# Side-chain swaps in a minibinder for ribosomal protein bS6

The starting design was a 92-residue minibinder modelled against the sheet of small ribosomal subunit protein bS6. All structures and binding outcomes here were computed, and none was checked by experiment.

Target sequence: MRKYELMLILNPELGDAGAATLLAEVKTELEAVGTKIDKEDIWGVKDLAYKINNSKTGYYVLFNLSLEKGDFFAVTNHFNLKKDIWRNMFVRLED

Starting binder: QLSKKEQYVAEMPFLGKNGYKAQQQFLEMVKRFAKKQGASLEKVKKHVIKELARLREKNGEPIIIASKKGISFEFESGEIVSAKDVLEEFPQ

Computed backbone of the complex, before any changes:
Amino acid sequence: MRKYELMLILNPELGDAGAATLLAEVKTELEAVGTKIDKEDIWGVKDLAYKINNSKTGYYVLFNLSLEKGDFFAVTNHFNLKKDIWRNMFVRLED
Amino acid sequence: QLSKKEQYVAEMPFLGKNGYKAQQQFLEMVKRFAKKQGASLEKVKKHVIKELARLREKNGEPIIIASKKGISFEFESGEIVSAKDVLEEFPQ
């Protein structure tokens, strides 16, 4: 069982409702590859260290994930194609 | 100042507790390397950004591996490049 963090930065103009819809898609895709979602931590709109799409803010969501088998390479590539997912970063946590 | 693309590659925030800790480890390694080489921190940062951008272009988006031993970048091919390896490519 491997533990991961996934940070997403979403288009803040989606609002809470739009973000929830996009996150439902994200969770479906994570579960489709065998991911256990241990925690979803919605941080909401926060300042960016630098602008993305001429915005000073982004909508931040942190997931704690568990994956028994496989990896996230197909998932991260697919997330990169989604217009309103501005950034995605998977971090595998090892001792 | 770093370009928008360069900032994204080098400063993509690891905003979870463990991701933030891994990012701080990486930044500390970069600082130590710059001091040891007698090079400016900004030159070493630009090298790291350039090298990571090259690896991403060649190999696709990496997964970050964060451990007590440091930070590595795993690519879909199975290739693993350590943060130390990226720094050691710095021109003398």
């Amino acid at each position: 069982m491997r533990k991961y963090e996934l940070m997403l930065i979403l288009n803040p103009e989606l609002g809470d409702a739009g973000a929830a819809t996009l996150l439902a898609e994200v969770k479906t895709e994570l579960e489709a590859v065998g991911t256990k979602i241990d925690k979803e931590d919605i941080w909401g709109v926060k300042d960016l260290a630098y602008k993305i799409n001429n915005s000073k803010t982004g909508y931040y969501v942190l997931f704690n994930l568990s994956l028994e088998k496989g990896d996230f390479f197909a998932v991260t590539n697919h997330f990169n194609l989604k217009k309103d997912i501005w950034r995605n970063m998977f971090v595998r946590l090892e001792d | 100042q770093l370009s928008k693309k360069e900032q994204y590659v080098a400063e993509m925030p690891f905003l979870g507790k463990n991701g933030y800790k891994a990012q701080q480890q990486f930044l500390e390694m970069v600082k130590r390397f710059a001091k040891k080489q007698g090079a400016s921190l900004e030159k070493v940062k630009k090298h790291v950004i350039k090298e990571l951008a090259r690896l991403r272009e060649k190999n696709g988006e990496p997964i970050i591996i964060a451990s007590k031993k440091g930070i590595s970048f795993e690519f879909e091919s199975g290739e693993i490049v350590s943060a130390k390896d990226v720094l050691e490519e710095f021109p003398q």

The binder's first strand paired with the target's, Ile64 and Ala66 making backbone hydrogen bonds to target Phe90, Arg92 and Glu94. Ile63 rested against target Phe72, Phe73 and Phe90. Elsewhere, Tyr8 and Met12 met target Arg87, while Asn18 and Gly19 hydrogen-bonded to target Glu5. Throughout, residues not marked as the target's belong to the binder.

## The first helix, its loop and the strand pairing

The first variant, F14Y/E76W, changed two loop residues. Phe14 had no lasting target contact, and Glu76 lay against target Phe73. Predicted affinity fell, so the start remained the running best. Tyr14 reached target Ile9 and Trp76 stayed on target Phe73, but the binder shifted, perhaps to accommodate the added bulk.

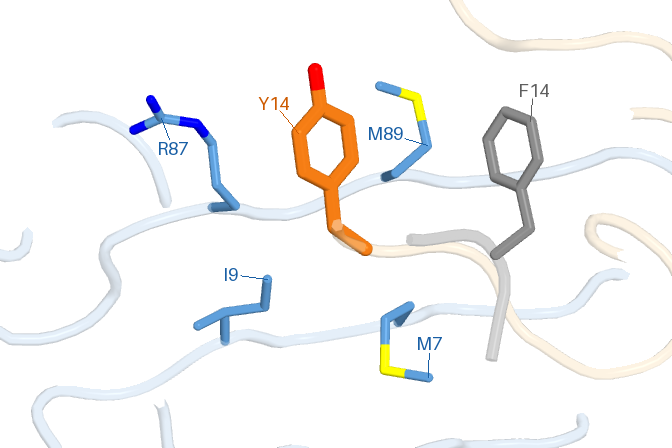
F14Y near target Met7, Ile9, Arg87 and Met89, with the old binder overlaid on the new pose; the old side chain is gray, the new one orange and target residues blue. Here and below, any dashes link polar atoms that lie close in one sampled model; the text follows the consensus of the predictions, so the two can differ.

Y8R/G16A replaced a first-helix tyrosine resting on target Arg87 and a loop glycine that grazed target Glu5, Met7 and Leu62. Predicted binding improved, making this the running best. Arg8 hydrogen-bonded to target Asn80 and stayed against target Arg87 despite their like charges. Ala16 brushed target Tyr60, and Tyr20 gained contact with target Glu5. The new bond or a less flexible loop may have helped.

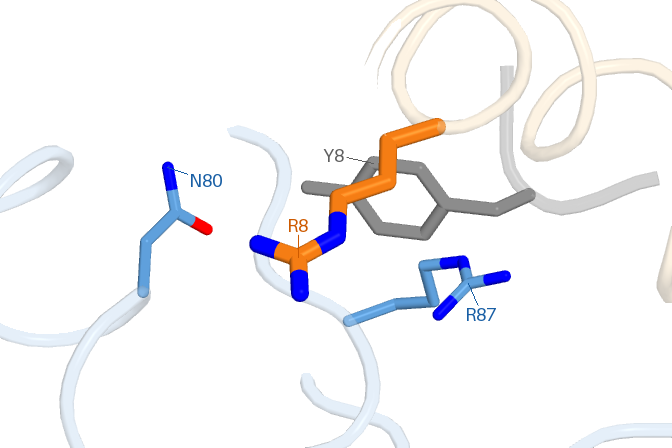
Y8R with target Asn80 and Arg87, the old binder overlaid on the new pose.

E11D/K45E shortened Glu11, which was salt-bridged to target Arg87, and reversed the charge of Lys45, a third-helix residue just reaching target Tyr50. Predicted binding was essentially unchanged, and neither swap was kept. Asp11 preserved the bridge and Glu45 had no steady partner, suggesting that either acid could serve at position 11.

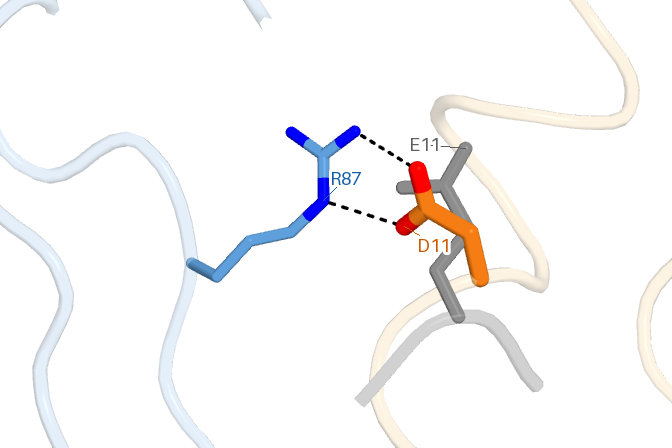
E11D beside target Arg87.

F14L/I65L put leucine in place of Phe14, which skimmed target Ala49 and Tyr50, and first-strand Ile65, which lay on target Arg92 and Glu94. The variant was predicted to bind more weakly and was dropped. Leu14 made no stable contact, Leu65 retained only target Arg92, and the pose moved, with Glu74 losing its salt bridge to that arginine. Leucine lacks the beta branching that favors strands, which may have contributed.

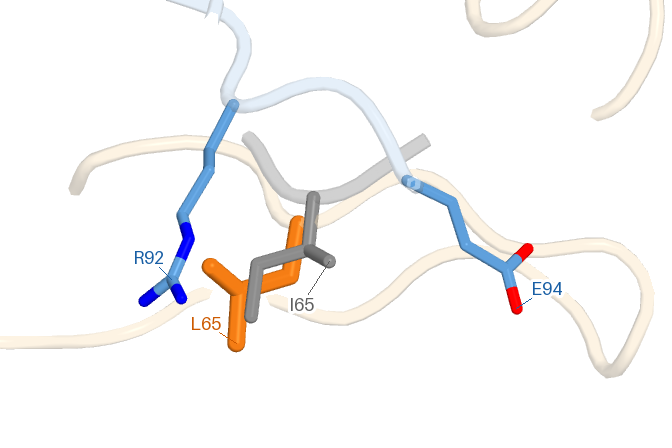
I65L with target Arg92 and Glu94.

R8D/E11G altered two neighbors of target Arg87: Arg8, also bonded to target Asn80, and the salt-bridging Glu11. The predicted effect was neutral, and the running best stood. Asp8 took over the bridge as Gly11 lost contact. Leu15 gained target Tyr60, while Met12 left target Arg87. Moving the acid one helical turn apparently balanced gains against losses.

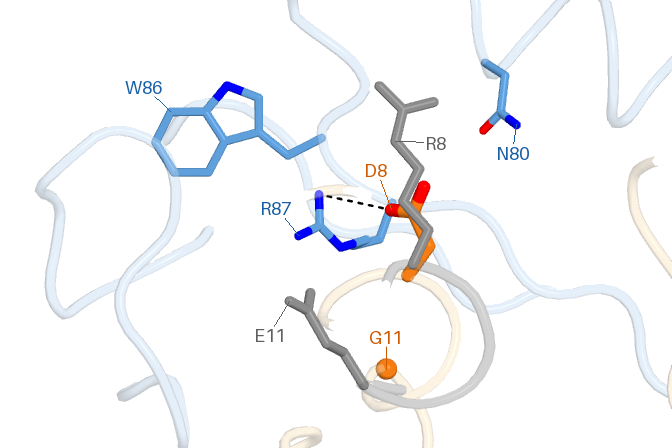
R8D/E11G near target Asn80, Trp86 and Arg87.

## The sheet face and the binder's helices

In Y20M/S67K, the outgoing loop tyrosine spanned target Glu5, Met7, Trp43, Leu62, Met89 and Val91, and the strand serine touched target Glu94. Predicted affinity held level, so the swaps were not carried forward. Met20 covered the same patch except for target Trp43, and Lys67 formed a salt bridge with target Glu94. Methionine may suit this largely nonpolar surface, or the bridge may have offset a loss.

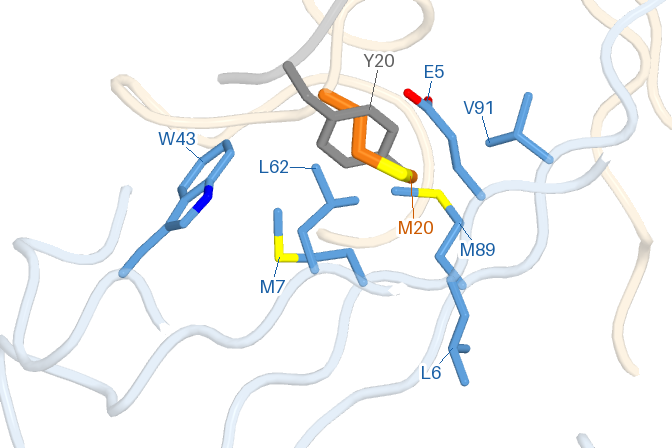
Y20M among target Glu5, Met7, Trp43, Leu62, Met89 and Val91.

F14A/I49R removed the ring that lightly touched target Ala49 and Tyr50 and put a charge in place of third-helix Ile49, which had no steady target contact. Predicted affinity fell sharply, and the variant was set aside. Neither new residue engaged the target, and in the altered pose Tyr20 lost target Glu5 and Leu62. The two original hydrophobic residues may have supported the binder's own fold.

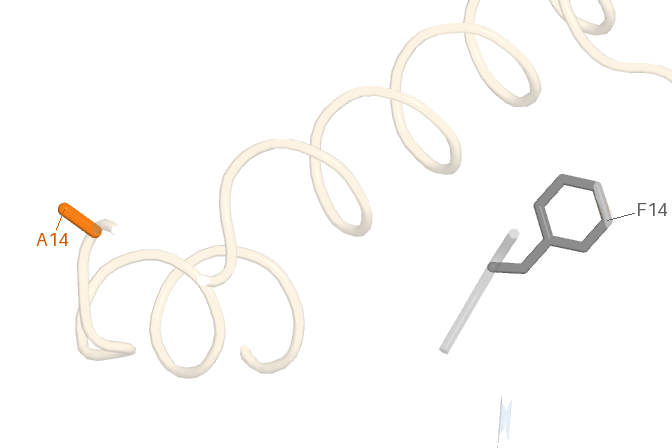
F14A, with the old binder overlaid on the new pose and no target residue close enough to draw.

F14A/I49K changed the same two peripheral residues, this time with lysine at 49. Predicted binding was reduced relative to the running best, which stayed in place. Again neither new residue held the target, and the binder moved. Leu15 and Ala16 gained contacts, but Glu11 lost its bridge to target Arg87. Lysine cost less than arginine had, a difference the contacts did not explain.

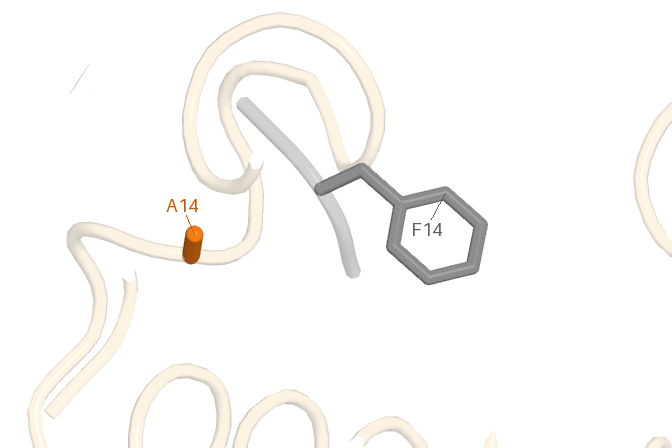
F14A in the lysine variant, with the old binder overlaid on the new pose and no target residue in range.

R8F/A22R exchanged Arg8, which met target Asn80 and Arg87, and second-helix Ala22, which touched target Val91. This variant was predicted to bind more tightly and became the running best. Phe8 lay against target Arg87 without the like-charge pairing. Arg22 kept target Val91 and added a salt bridge to target Glu5, which also gained a hydrogen bond from Tyr20. Better charge matching at both sites was a plausible cause, though neither swap was tested alone.

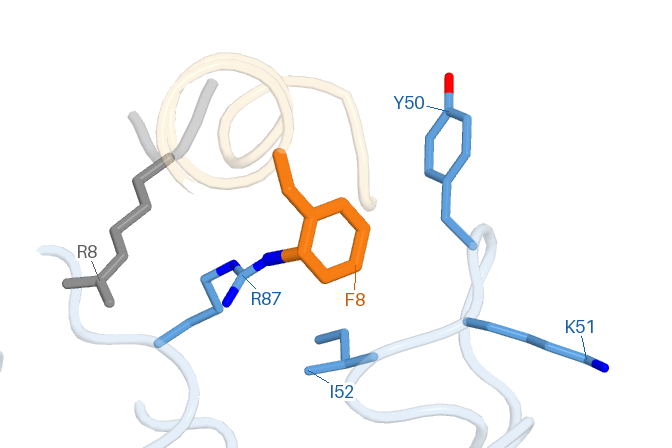
R8F near target Tyr50, Ile52 and Arg87, the old binder overlaid on the new pose.

F8Y/I65A added a hydroxyl to the ring on target Arg87 and trimmed the strand residue lying across target Arg92 and Glu94. The predicted effect was strongly negative, and both swaps were discarded. The binder could not be placed reliably, leaving no contacts to interpret. Since the starting design had docked with Tyr8, suspicion fell more on the loss of Ile65.

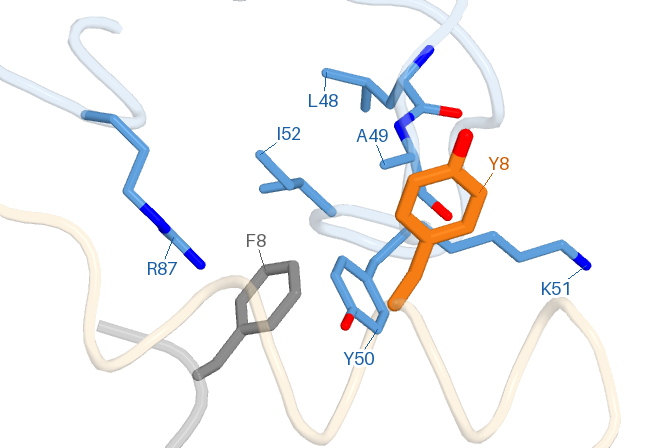
F8Y near target Tyr50, Ile52 and Arg87, the variant overlaid on the earlier design's pose.

L15Y/N18H changed two loop positions. Leu15 made glancing contact with target Ile9, Ala49, Ile52, Tyr60 and Arg87. Asn18 touched target Lys46 and hydrogen-bonded to target Tyr60 and the backbone of target Asp47. Predicted affinity hardly moved, and the running best was retained. Tyr15 settled against target Ile9, Ile52 and Arg87 and made hydrogen bonds, whereas His18 only grazed target Trp43. Gains at one position probably cancelled losses at the other.

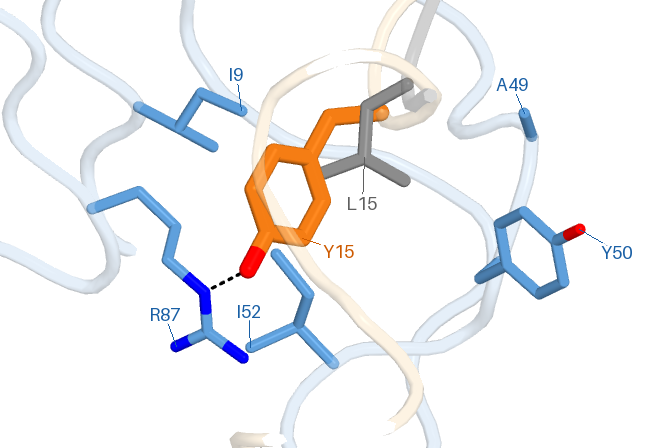
L15Y among target Ile9, Ala49, Ile52 and Arg87.

F8I/Y20K replaced two rings: Phe8 on target Arg87, and Tyr20, which bonded to target Glu5 and covered target Met7, Trp43, Leu62 and Met89. The pair was expected to reduce affinity greatly and was not kept. Both new side chains were disengaged, the pose changed, and Arg22 left target Val91. A charged lysine was probably a poor match for the nonpolar patch, though Ile8 may have shared the blame.

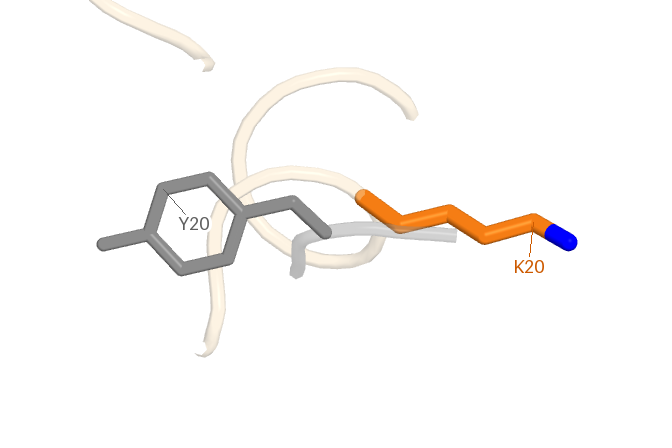
Y20K, with the old binder overlaid on the new pose and no target residue near enough to show.

## Around target Phe73

K17R/F75D swapped a loop lysine resting on target Ala49 and a second-strand phenylalanine at the fringe of target Phe73. Predicted binding was much reduced, leaving the running best as it was. No dependable pose emerged. Because the first swap conserved charge, the likelier cause was an acid replacing a ring that may have stabilized the binder.

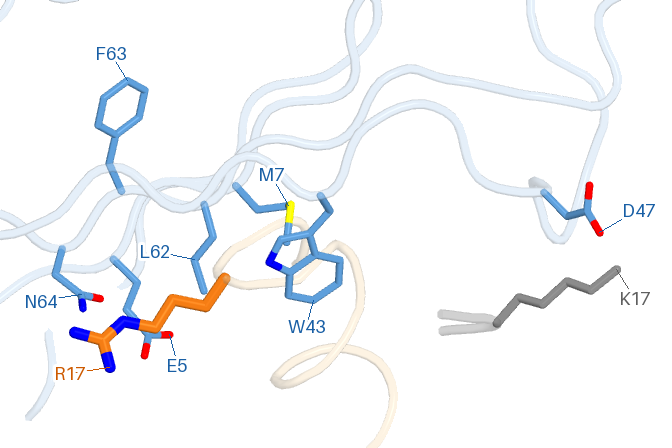
K17R near target Glu5, Trp43 and Asp47, the variant overlaid on the earlier design's pose.

I63V/F75L made two hydrophobic residues smaller. Ile63 sat against target Phe72, Phe73 and Phe90, while Phe75 only brushed target Phe73. Predicted affinity fell, and the variant was dropped. Val63 no longer reached target Phe72, and Leu75 kept its faint contact. Isoleucine's extra carbon may help fill this aromatic patch, although an internal cost from Leu75 could not be excluded.

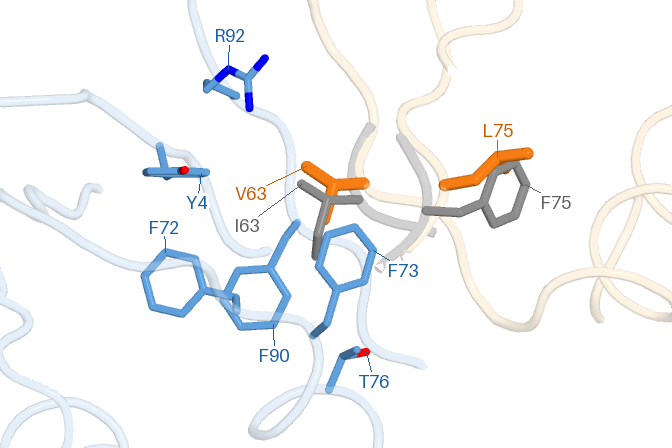
I63V/F75L with target Phe72, Phe73 and Phe90.

## The third helix and the two sides of the interface

H47F/R56I placed hydrophobic residues at two third-helix positions, neither in steady contact with the target. Predicted affinity rose, and this became the running best. The new residues also made no lasting target contact. Elsewhere, Gln7 gained target Tyr50 and Pro13 gained target Ile9, while Asn18, Tyr20 and Glu61 lost contact with target Asp47, Met89 and Thr76, respectively. Altered packing within the binder may have been responsible, but the contacts gave no clear explanation.

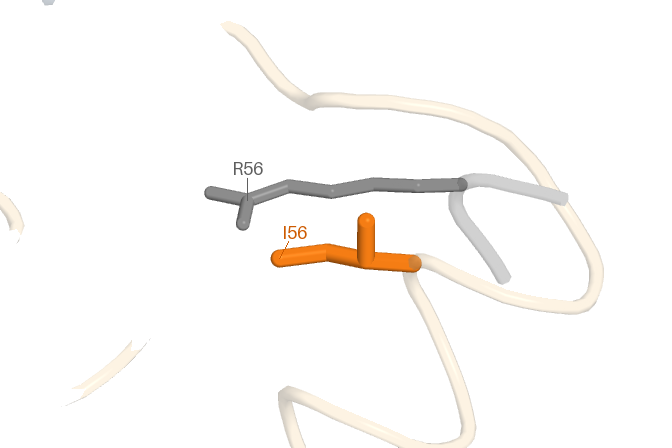
R56I, with no target residue close enough to draw.

A10E/F14A changed first-helix Ala10, on target Tyr50, and Phe14, which by now rested on target Met89. The variant was predicted to bind far more weakly and was set aside. Glu10 stayed on target Tyr50, but Ala14 lay by target Leu48 and Ala49. Leu2 and Gln7 lost target Tyr50, and Pro13 lost target Met7. Removing the ring may have let the loop rearrange.

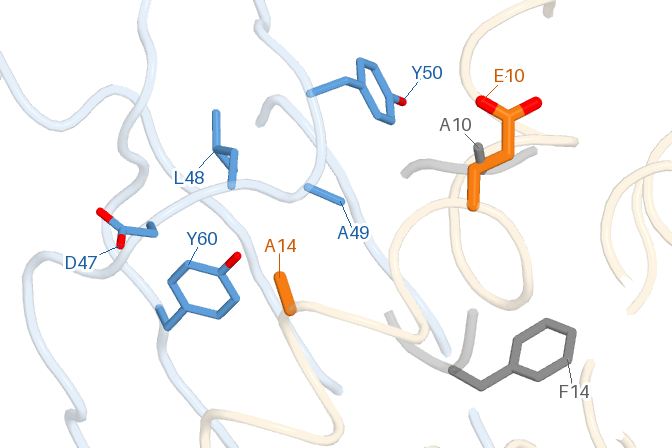
A10E/F14A near target Leu48, Ala49 and Tyr50, the old binder overlaid on the new pose.

Y20F/E74Y took the hydroxyl from Tyr20, a hydrogen-bond partner of target Glu5, and replaced second-strand Glu74, which touched target Phe73 and bridged to target Arg92. The predicted effect was negative, so neither swap was adopted. Phe20 still covered the nonpolar patch and Tyr74 still met target Phe73, but the hydrogen bond and salt bridge were gone. Packing alone apparently did not make up for them.

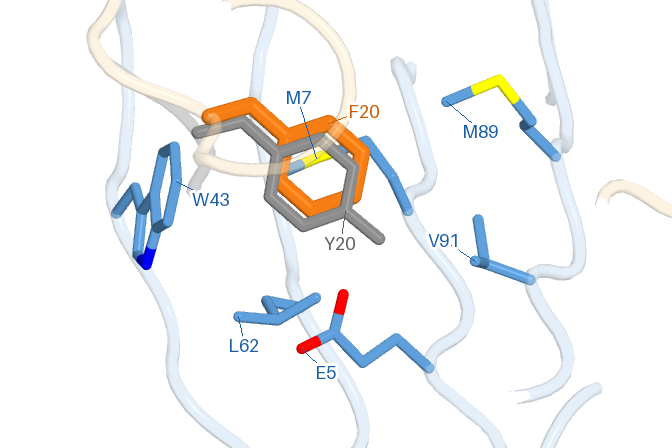
Y20F among target Glu5, Met7, Trp43, Leu62 and Met89.

F14G/A66E removed the side chain on target Met89 and added an acid at Ala66, whose backbone paired with target Arg92 and Glu94. Predicted affinity fell steeply, and the running best stood. Glu66 preserved the backbone bonds, but Gly14 had no stable contact and Pro13 came away from target Met7 and Ile9. This pointed toward a loosened loop, without ruling out a cost from the acid.

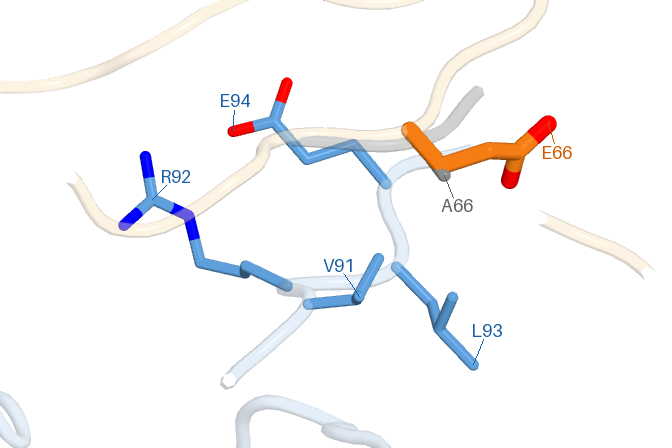
A66E beside target Val91, Arg92, Leu93 and Glu94.

## The interface as a whole

The best design overall carried Y8F/G16A/A22R/H47F/R56I. It had a confidently modelled interface and was predicted to bind far more tightly than the start.

Final binder: QLSKKEQFVAEMPFLAKNGYKRQQQFLEMVKRFAKKQGASLEKVKKFVIKELARLIEKNGEPIIIASKKGISFEFESGEIVSAKDVLEEFPQ

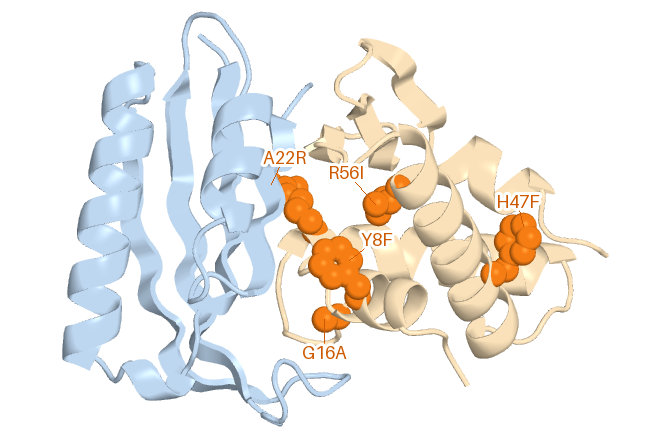
The final complex, with the target pale blue, the binder pale orange and side chains that differ from the start shown as orange spheres.

The predictions favored a binder strand paired through Ile64 and Ala66 with target Phe90, Arg92 and Glu94. Along it, they favored isoleucine at 63 against the target's phenylalanines, isoleucine at 65, and a nearby acid at 74 facing target Arg92.

On the sheet face, they favored nonpolar coverage with polar partners at its border. Tyr20 covered target Met7, Trp43 and Leu62 and joined Arg22 in holding target Glu5. Met12, Pro13 and Phe14 gathered on target Met89, while the first helix met target Tyr50 and set Phe8 against target Arg87. Position 8 also accommodated charged residues in earlier designs. Hydrophobic residues at 47 and 56 were favored as a pair, apparently indirectly.

Because swaps came in pairs, warnings about single positions remain inferences. The predictions argued against shrinking Ile63, replacing Ile65, putting lysine at 20, or giving up the polar bonds of Tyr20 and Glu74 together. They also argued for keeping hydrophobic residues that may shape the binder itself: every variant that replaced Phe14, Ile49 or Phe75 had lower predicted affinity, even when that residue had little contact with the target.